Researcher: A tryptophan near the target's N-terminus stands out at this site, on a nickel superoxide dismutase from a Chloroflexota bacterium.

The target sequence is: MNLREWIRPSRTVEAHCDLPCGIYDPEQARIEAESVYNIIKKYNDSKDDVYRQRAILIKEERAELAKHHLDVLWSDWYKPEKHDAKFPQLKEILKQAVTQGSKAKASVDLADAQKFLDLIDQVDQIWQKAGGPQETRVARPTAAPTRA

The starting minibinder is: GYKIFARKYIIGGINIVFIFLYFDELTDEDADLAIKDVLNLIKKFKAKKVILEAYDIFGFISPKSEKNLLKIFKTLKKELKKKKIKLKIIYYPH

Folding the sequences together gives this model.
């Protein structure tokens, strides 16, 4: 048995098929932005030209995926009549997050990727306060530490 | 190394738990610890259905990491079958 049986058949920027319509978990954007951050670390730690070139190609792809997940939040989850009164900063934070995704895409500076993650975390904090899924509320457990 | 993140949804009266496992290299110790972490989250959230999304954050899996990721998947399939918990696994290579 190999990993092929579990590979997602296509790369997509779609709402997760196992969730009801209107549930757009920001974690999908955050995991892609986490990838951007870690790839920048690996790029900066390597002297191998082929490795560095491959890292750039993957990083740019992951940054675009993160931005597309944020675009879905903007187009399909964010509703001015529901969110603006309680979360007046949400519209600007979403815009800033997409813009920062473009900067992180073009950058090998960890600070740019960290800012991208920080903006997505702000979106997530608001998303959780706005009830997250329309039928459920989520509890976020502490993540296991990354091992060097 | 790896990180695990989880969200619980209550949909139609059942607990659906999404577990996001992201990694760049998986040692043998990482595999054992990740299995324990996932099982603990499943118990904590009283999951009836689990969607495990495994994400290679660099986009190229080494043979050792592939072996260890398969160990995680196979072990969780066995354990969750015993507990009558539905498991869907999705792997994102890049």
């Amino acid at each position: 048995m190999n990993l092929r049986e579990w590979i997602r058949p296509s790369r997509t920027v779609e709402a997760h098929c196992d969730l009801p319509c209107g549930i757009y978990d920001p974690e999908q954007a955050r995991i892609e932005a986490e990838s951007v951050y870690n790839i920048i670390k690996k790029y900066n730690d390597s002297k191998d030209d082929v490795y560095r070139q491959r890292a750039i190609l993957i990083k740019e792809e992951r940054a675009e995926l993160a931005k597309h997940h944020l675009d879905v939040l903007w187009s399909d989850w964010y509703k001015p009549e529901k969110h603006d009164a309680k979360f007046p900063q949400l519209k600007e934070i979403l815009k800033q997050a997409v813009t920062q995704g473009s900067k992180a895409k073009a950058s090998v500076d960890l600070a740019d990727a960290q800012k991208f993650l920080d903006l997505i975390d702000q979106v997530d904090q608001i998303w959780q306060k706005a009830g997250g899924p329309q039928e459920t509320r989520v509890a976020r457990p502490t993540a296991a530490p990354t091992r060097a | 190394g790896y990180k695990i993140f989880a969200r619980k949804y209550i949909i139609g009266g059942i607990n659906i738990v999404f577990i996001f496992l992201y990694f760049d290299e998986l040692t043998d110790e990482d595999a054992d610890l990740a299995i324990k972490d996932v099982l603990n989250l499943i118990k904590k959230f009283k999951a009836k259905k689990v969607i495990l999304e495994a994400y290679d954050i660099f986009g190229f899996i080494s043979p050792k990491s592939e072996k260890n990721l398969l160990k995680i998947f196979k072990t969780l399939k066995k354990e969750l079958k015993k507990k009558k918990i539905k498991l869907k696994i999705i792997y994102y290579p890049h």

Modeller: All structures and binding outcomes here are computed, not measured. Each step is compared with the baseline, the best design so far. Substitutions are always in the binder, and the residues they touch are the target's.

Researcher: What does Ala6→Thr/Ile11→Val/Glu29→Trp do? Ala6 grazes target Ala139 and Pro141, Ile11 rests on Pro20, and Glu29 has no regular partner.

Modeller: Predicted binding is weaker. None of the new residues keeps a contact, and losing Pro20 may contribute.

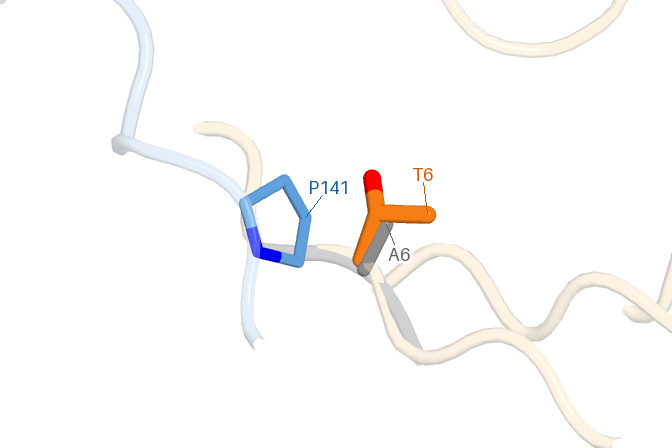
Ala6→Thr near target Pro141, with the old side chain gray, the new one orange and the target blue. Dashes in these pictures mark polar contacts in a single prediction; some don't hold up in repeat predictions, and the text doesn't count them.

Researcher: And Ile57→Phe/Lys74→Glu/Tyr92→Phe? Ile57 touches target Ser35 and Asn38, Lys74 touches Met1, and Tyr92 hydrogen-bonds to Arg8.

Modeller: Predicted affinity is essentially unchanged, so the baseline stays. Phe57 adds contact with Glu34, perhaps offset by lost hydrogen bonds to Ser35 and Arg8 and by Glu74 approaching target Glu5.

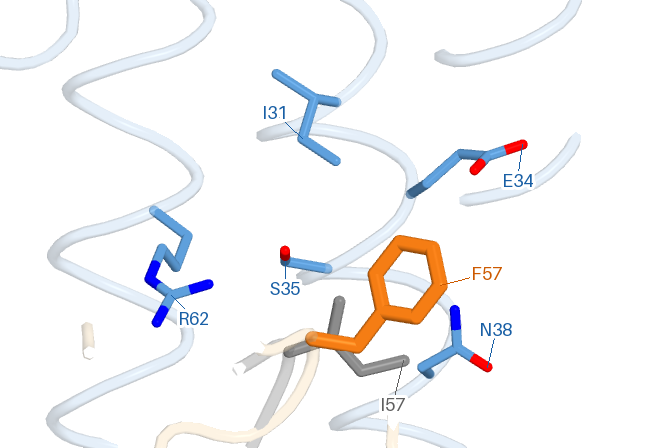
Ile57→Phe beside target Glu34, Ser35 and Asn38.

Researcher: What about Ile10→Gly/Ile14→Val/Phe20→Asp? The isoleucines touch little or nothing, while Phe20, on the second strand, covers target Glu27 and Ile31.

Modeller: The modelled interface deteriorates. Asp20 only brushes Ile31, and a carboxylate probably suits the neighbourhood of Glu27 poorly. Glycine may also loosen the first strand.

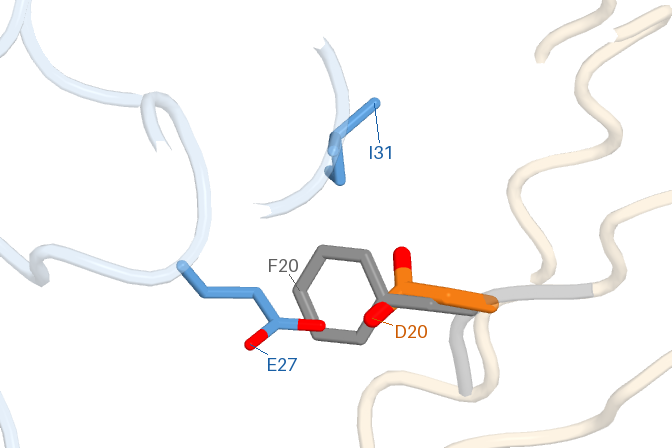
Phe20→Asp with target Glu27 and Ile31.

Researcher: In Phe5→Lys/Ala6→Glu/Asp24→Gln, the original Phe5 lies against target Glu27, Ala6 grazes Ala139 and Asp24 grazes Lys42. What happens?

Modeller: Predicted affinity decreases. Lys5 forms salt bridges with Glu27 and Glu135, but nearby target Arg30 and Arg137 may cancel the benefit. Glu6 hydrogen-bonds to Thr136.

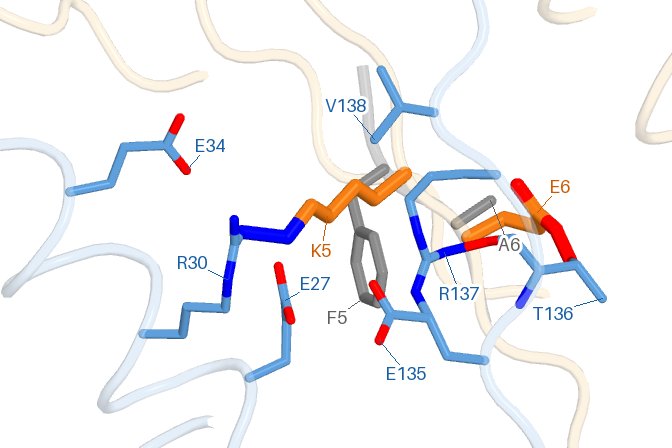
Phe5→Lys/Ala6→Glu among target Glu27, Arg30, Glu135 and Arg137.

Researcher: How about Phe5→Leu/Lys77→Ser/Tyr92→His? Phe5 touches target Glu27, Lys77 skims Glu5 and Trp6, and Tyr92 bonds to Arg8.

Modeller: The modelled interface improves, and this becomes the baseline. Leu5 touches Glu27, Thr136 and Val138, while binder Lys8 pairs backbones with target Gln134 and Glu135. Leucine may let the strands align, though no substitution is isolated.

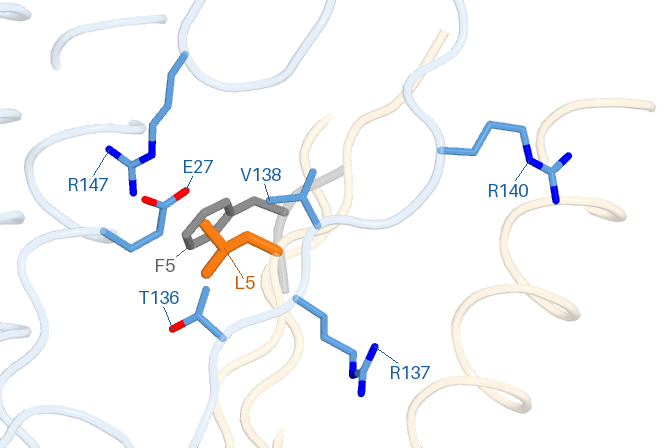
Phe5→Leu with target Glu27, Thr136 and Val138.

Researcher: And Ile11→Val/Asp24→Pro/Ile57→Val? Ile11 skims target Cys21 and Ile23; in the loops, Asp24 now salt-bridges Lys42 and Ile57 contacts Ser35.

Modeller: Predicted affinity increases, and all three are carried forward. Val11 meets Ile23, Val57 meets Asn38, and Pro24 loses the bridge. The binder shifts, pairing its Tyr2 and Ile4 backbones with target Arg140 and Val138, plausibly a better strand register.

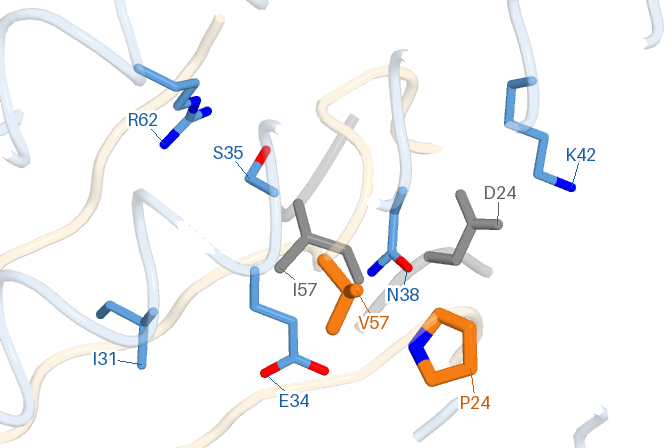
Ile57→Val/Asp24→Pro near target Ser35, Asn38 and Lys42.

Researcher: What of Ala6→Leu/His94→Leu? Ala6 pairs backbones with target Thr136. Terminal His94 touches Ile58 and Arg62 and hydrogen-bonds to Glu61.

Modeller: Predicted binding is much weaker. Leu6 keeps the pairing, but Leu94 loses the Glu61 bond and the binder moves. That loss or added bulk on the first strand could be responsible.

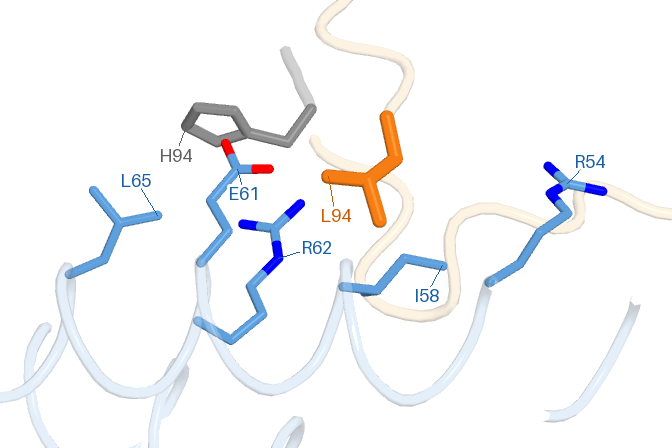
His94→Leu beside target Ile58, Glu61 and Arg62.

Researcher: Leu5→Phe/Val11→Ile/Val57→Ile restores three starting residues. Leu5 currently touches target Glu27, Glu135 and Arg137, Val11 touches Ile23, and Val57 touches Asn38. The result?

Modeller: This step is predicted to destabilize the complex greatly. Phe5 and Ile11 keep those partners and Ile57 returns to Ser35, in an altered pose. The contacts alone don't explain so large a drop.

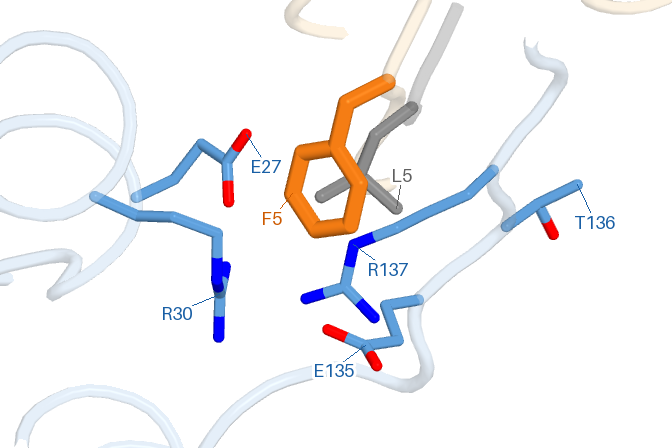
Leu5→Phe among target Glu27, Glu135 and Arg137.

Researcher: And Tyr2→Trp/Lys8→Val? Tyr2 and Lys8 make backbone hydrogen bonds with target Arg140 and Gln134, respectively.

Modeller: Predicted affinity is far lower. Trp2 rests against Arg140 and Ala143, and Val8 just reaches Thr136. Both backbone bonds disappear, suggesting the pairing frays at each end.

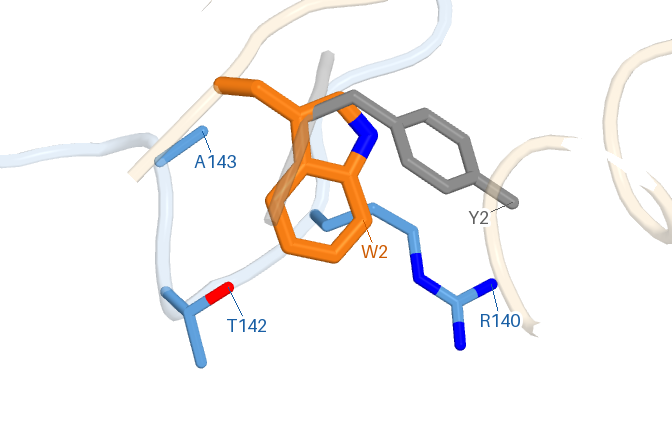
Tyr2→Trp with target Arg140 and Ala143.

Researcher: What about Phe18→Met/Phe58→Gln? Phe18, on the second strand, contacts target Leu19, Ile23 and Gln28. Loop residue Phe58 contacts Asn38, Ile39, Lys42 and Tyr51.

Modeller: Predicted binding is stronger, giving a new baseline. Met18 merely brushes Gln28, and Gln58 makes a backbone hydrogen bond to Lys42. With so much packing gone, the contacts offer no clear explanation.

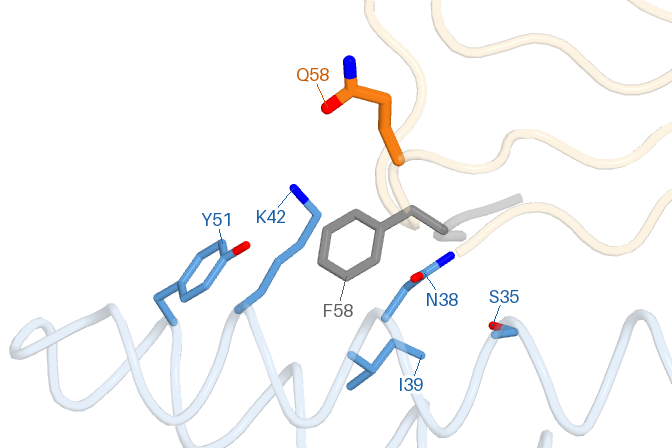
Phe58→Gln near target Asn38, Lys42 and Tyr51.

Researcher: How does Val11→Tyr/Tyr22→Thr/Ile90→Gln fare? Val11 skims target Cys21 and Ile23, Tyr22 hydrogen-bonds to Glu27 and touches Ile31, and Ile90 grazes Gln28.

Modeller: Predicted affinity is lower. Tyr11 bonds to the Cys21 backbone, but Thr22 keeps only Ile31, probably being too short for Glu27. Pairing with target Val138 and Arg140 also goes.

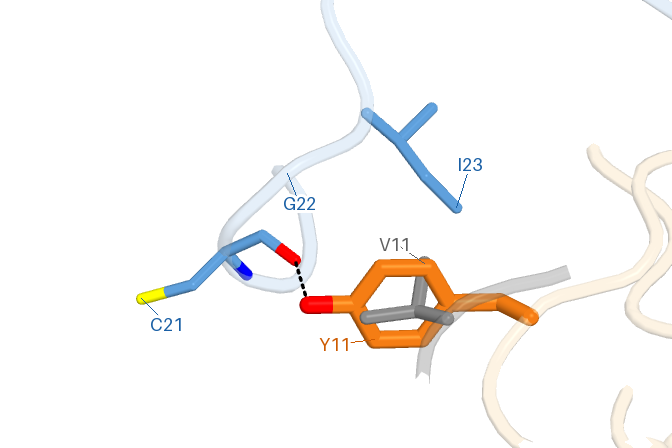
Val11→Tyr beside target Cys21, Gly22 and Ile23.

Researcher: And Leu5→Tyr/Met18→Thr/Lys46→Asn? Leu5 sits among target Glu27, Glu135 and Arg137, Met18 brushes Gln28, and Lys46 has no lasting contact.

Modeller: The modelled interface deteriorates sharply. The binder shifts, with Thr18 on Leu19 and Tyr5 on Glu27 and Arg30. The ring may be too large for leucine's place.

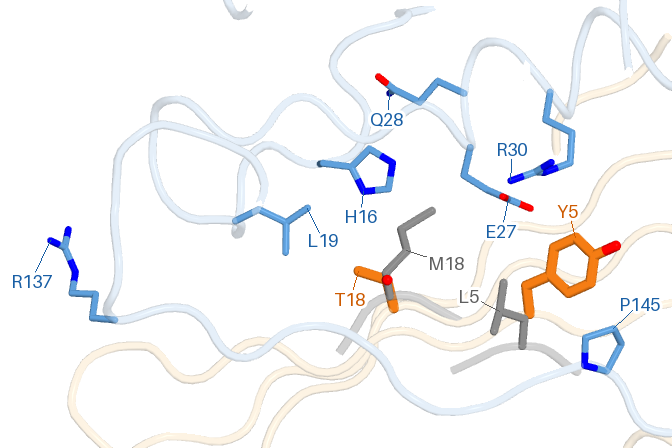
Leu5→Tyr/Met18→Thr with target Leu19, Glu27 and Arg30.

Researcher: What about Leu5→Tyr/Glu29→Asp? Leu5 has those same neighbours, and Glu29, on the first helix, salt-bridges target Arg140.

Modeller: Predicted affinity decreases steeply. Tyr5 touches Glu27 and Val138, the shorter Asp29 loses the bridge, and backbone pairing with Val138 and Arg140 breaks. Either substitution could be responsible.

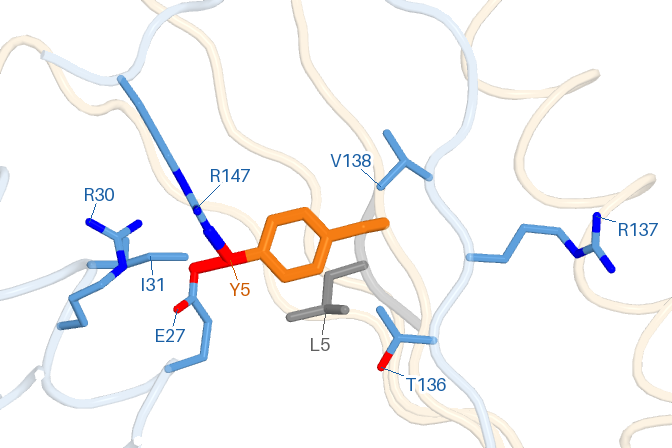
Leu5→Tyr near target Glu27 and Val138.

Researcher: And Gly1→Ala/Ala6→His/Gln58→Tyr? Gly1 grazes target Arg140, while Ala6 and Gln58 make backbone bonds with Thr136 and Lys42.

Modeller: Predicted binding is far weaker. Tyr58 touches Asn38 and Lys42 without the bond. His6 bonds to Thr136 and leans on Arg137 and Val138; its bulk may disturb the strand, since pairing with Val138 and Arg140 is lost.

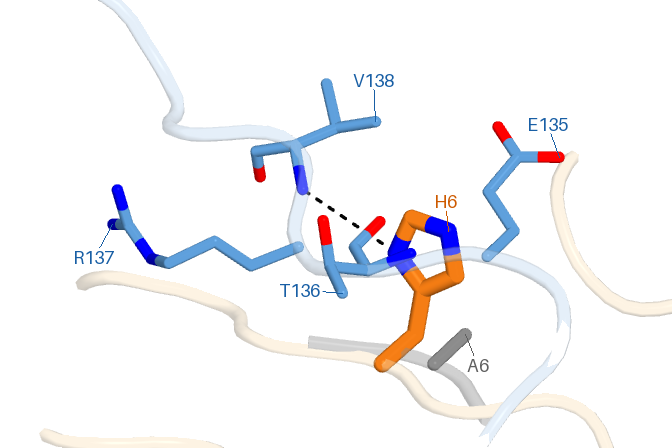
Ala6→His against target Thr136, Arg137 and Val138.

Researcher: What does Phe20→Lys/Phe60→Tyr/Glu66→Val do? Phe20 covers target Asp25, Glu27 and Gln28, Phe60 meets Lys42, Tyr51 and Ile58, and Glu66 touches Leu3.

Modeller: It is predicted to destabilize the complex severely. Lys20 hydrogen-bonds to Gln28, Tyr60 moves to Arg54, and binder Arg7 loses Asp25 and Trp127. Arg7 also lost packing with Asp20 present, so Phe20 may support it.

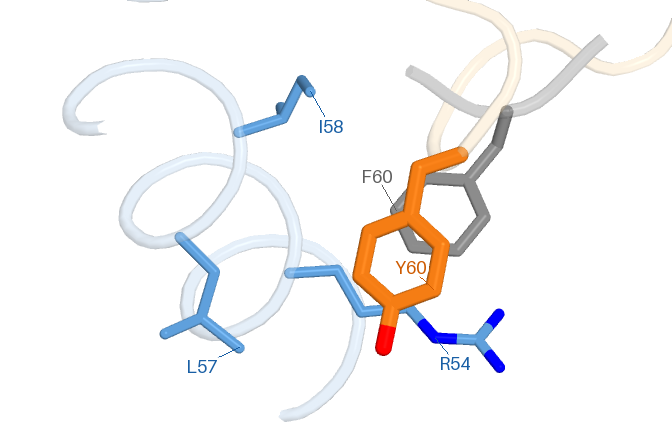
Phe60→Tyr near target Arg54 and Ile58, with the old binder overlaid on the new pose.

Researcher: How about Lys3→Arg/Glu29→Phe/Phe73→Ile? Lys3 touches target Ala139, Glu29 bridges to Arg140, and Phe73, on the second helix, contacts Leu3, Trp6 and Ile7.

Modeller: The modelled interface deteriorates. Phe29 and Ile73 hold no contacts, and Arg3 lies near target Arg30 and Arg140. Repulsion, the broken bridge and lost hydrophobic packing may all contribute.

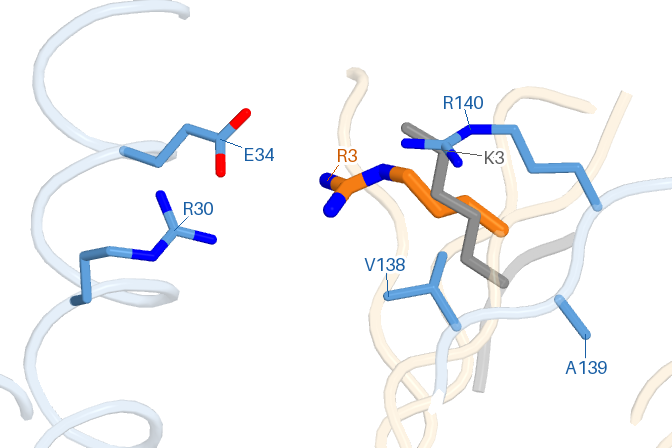
Lys3→Arg with target Arg30, Ala139 and Arg140.

Researcher: And Leu5→Tyr/Glu53→Ile/Lys88→Phe? Leu5 contacts target Glu27, Glu135 and Arg137, Glu53 hydrogen-bonds to Gln28 near Glu32, and Lys88 skims Asp18.

Modeller: Predicted affinity is much lower. Tyr5 bonds to Glu27, Ile53 only touches Gln28, and Phe88 reaches Glu14. Pairing slips from target Val138 to Ala139. Every Tyr5 design changes pose, implicating the ring, though it never appears alone.

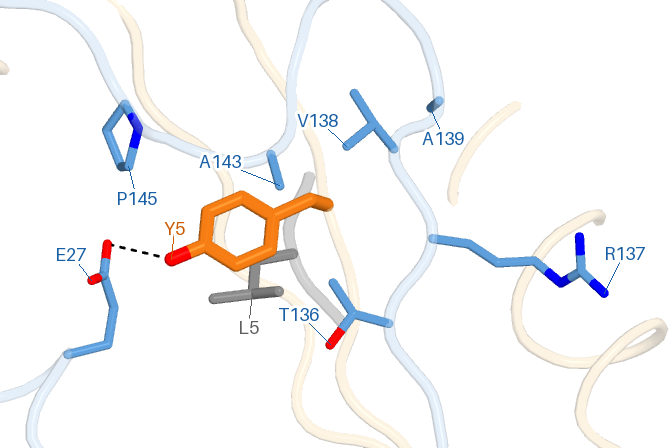
Leu5→Tyr beside target Glu27, Val138 and Ala139.

Researcher: Which design is best overall?

Modeller: The one carrying Phe5→Leu/Ile11→Val/Phe18→Met/Asp24→Pro/Ile57→Val/Phe58→Gln/Lys77→Ser/Tyr92→His. Its predicted binding is far stronger than the starting design's, and its interface is modelled with confidence.

Its sequence is: GYKILARKYIVGGINIVMIFLYFPELTDEDADLAIKDVLNLIKKFKAKKVILEAYDVQGFISPKSEKNLLKIFKTLSKELKKKKIKLKIIYHPH

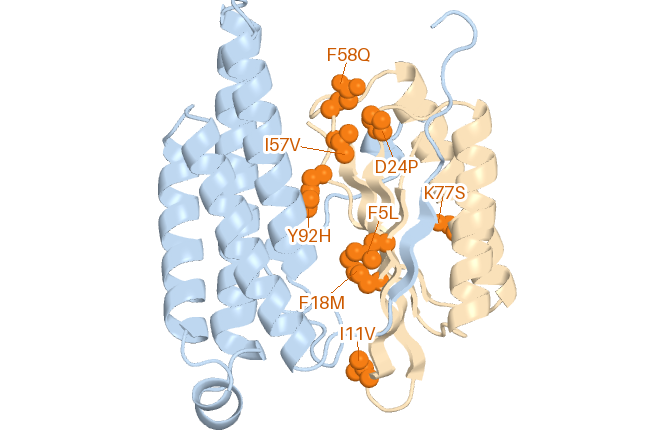
The final complex, with the target pale blue, the binder pale orange and the substituted side chains as orange spheres.

Researcher: So what does this target want from a binder?

Modeller: The predictions favor a paired strand, with binder positions 2, 4, 6 and 8 bonded to the backbones of target Arg140, Val138, Thr136 and Gln134. Substitutions come in groups, so individual preferences are inferred, but leucine at 5 and a small alanine at 6 appear to suit that pairing.

Around it, they favor aromatic binder residues: Phe20 and Tyr22 over target Glu27, Phe60 against Tyr51, and Phe73 on Leu3, Trp6 and Ile7. Complementary charges pair binder Arg7 with target Asp25 and Glu135, and binder Glu29 with target Arg140. They disfavor rings or lysine at binder position 5, larger residues at 6, charge at 20, and side-chain contacts gained at the expense of backbone pairing.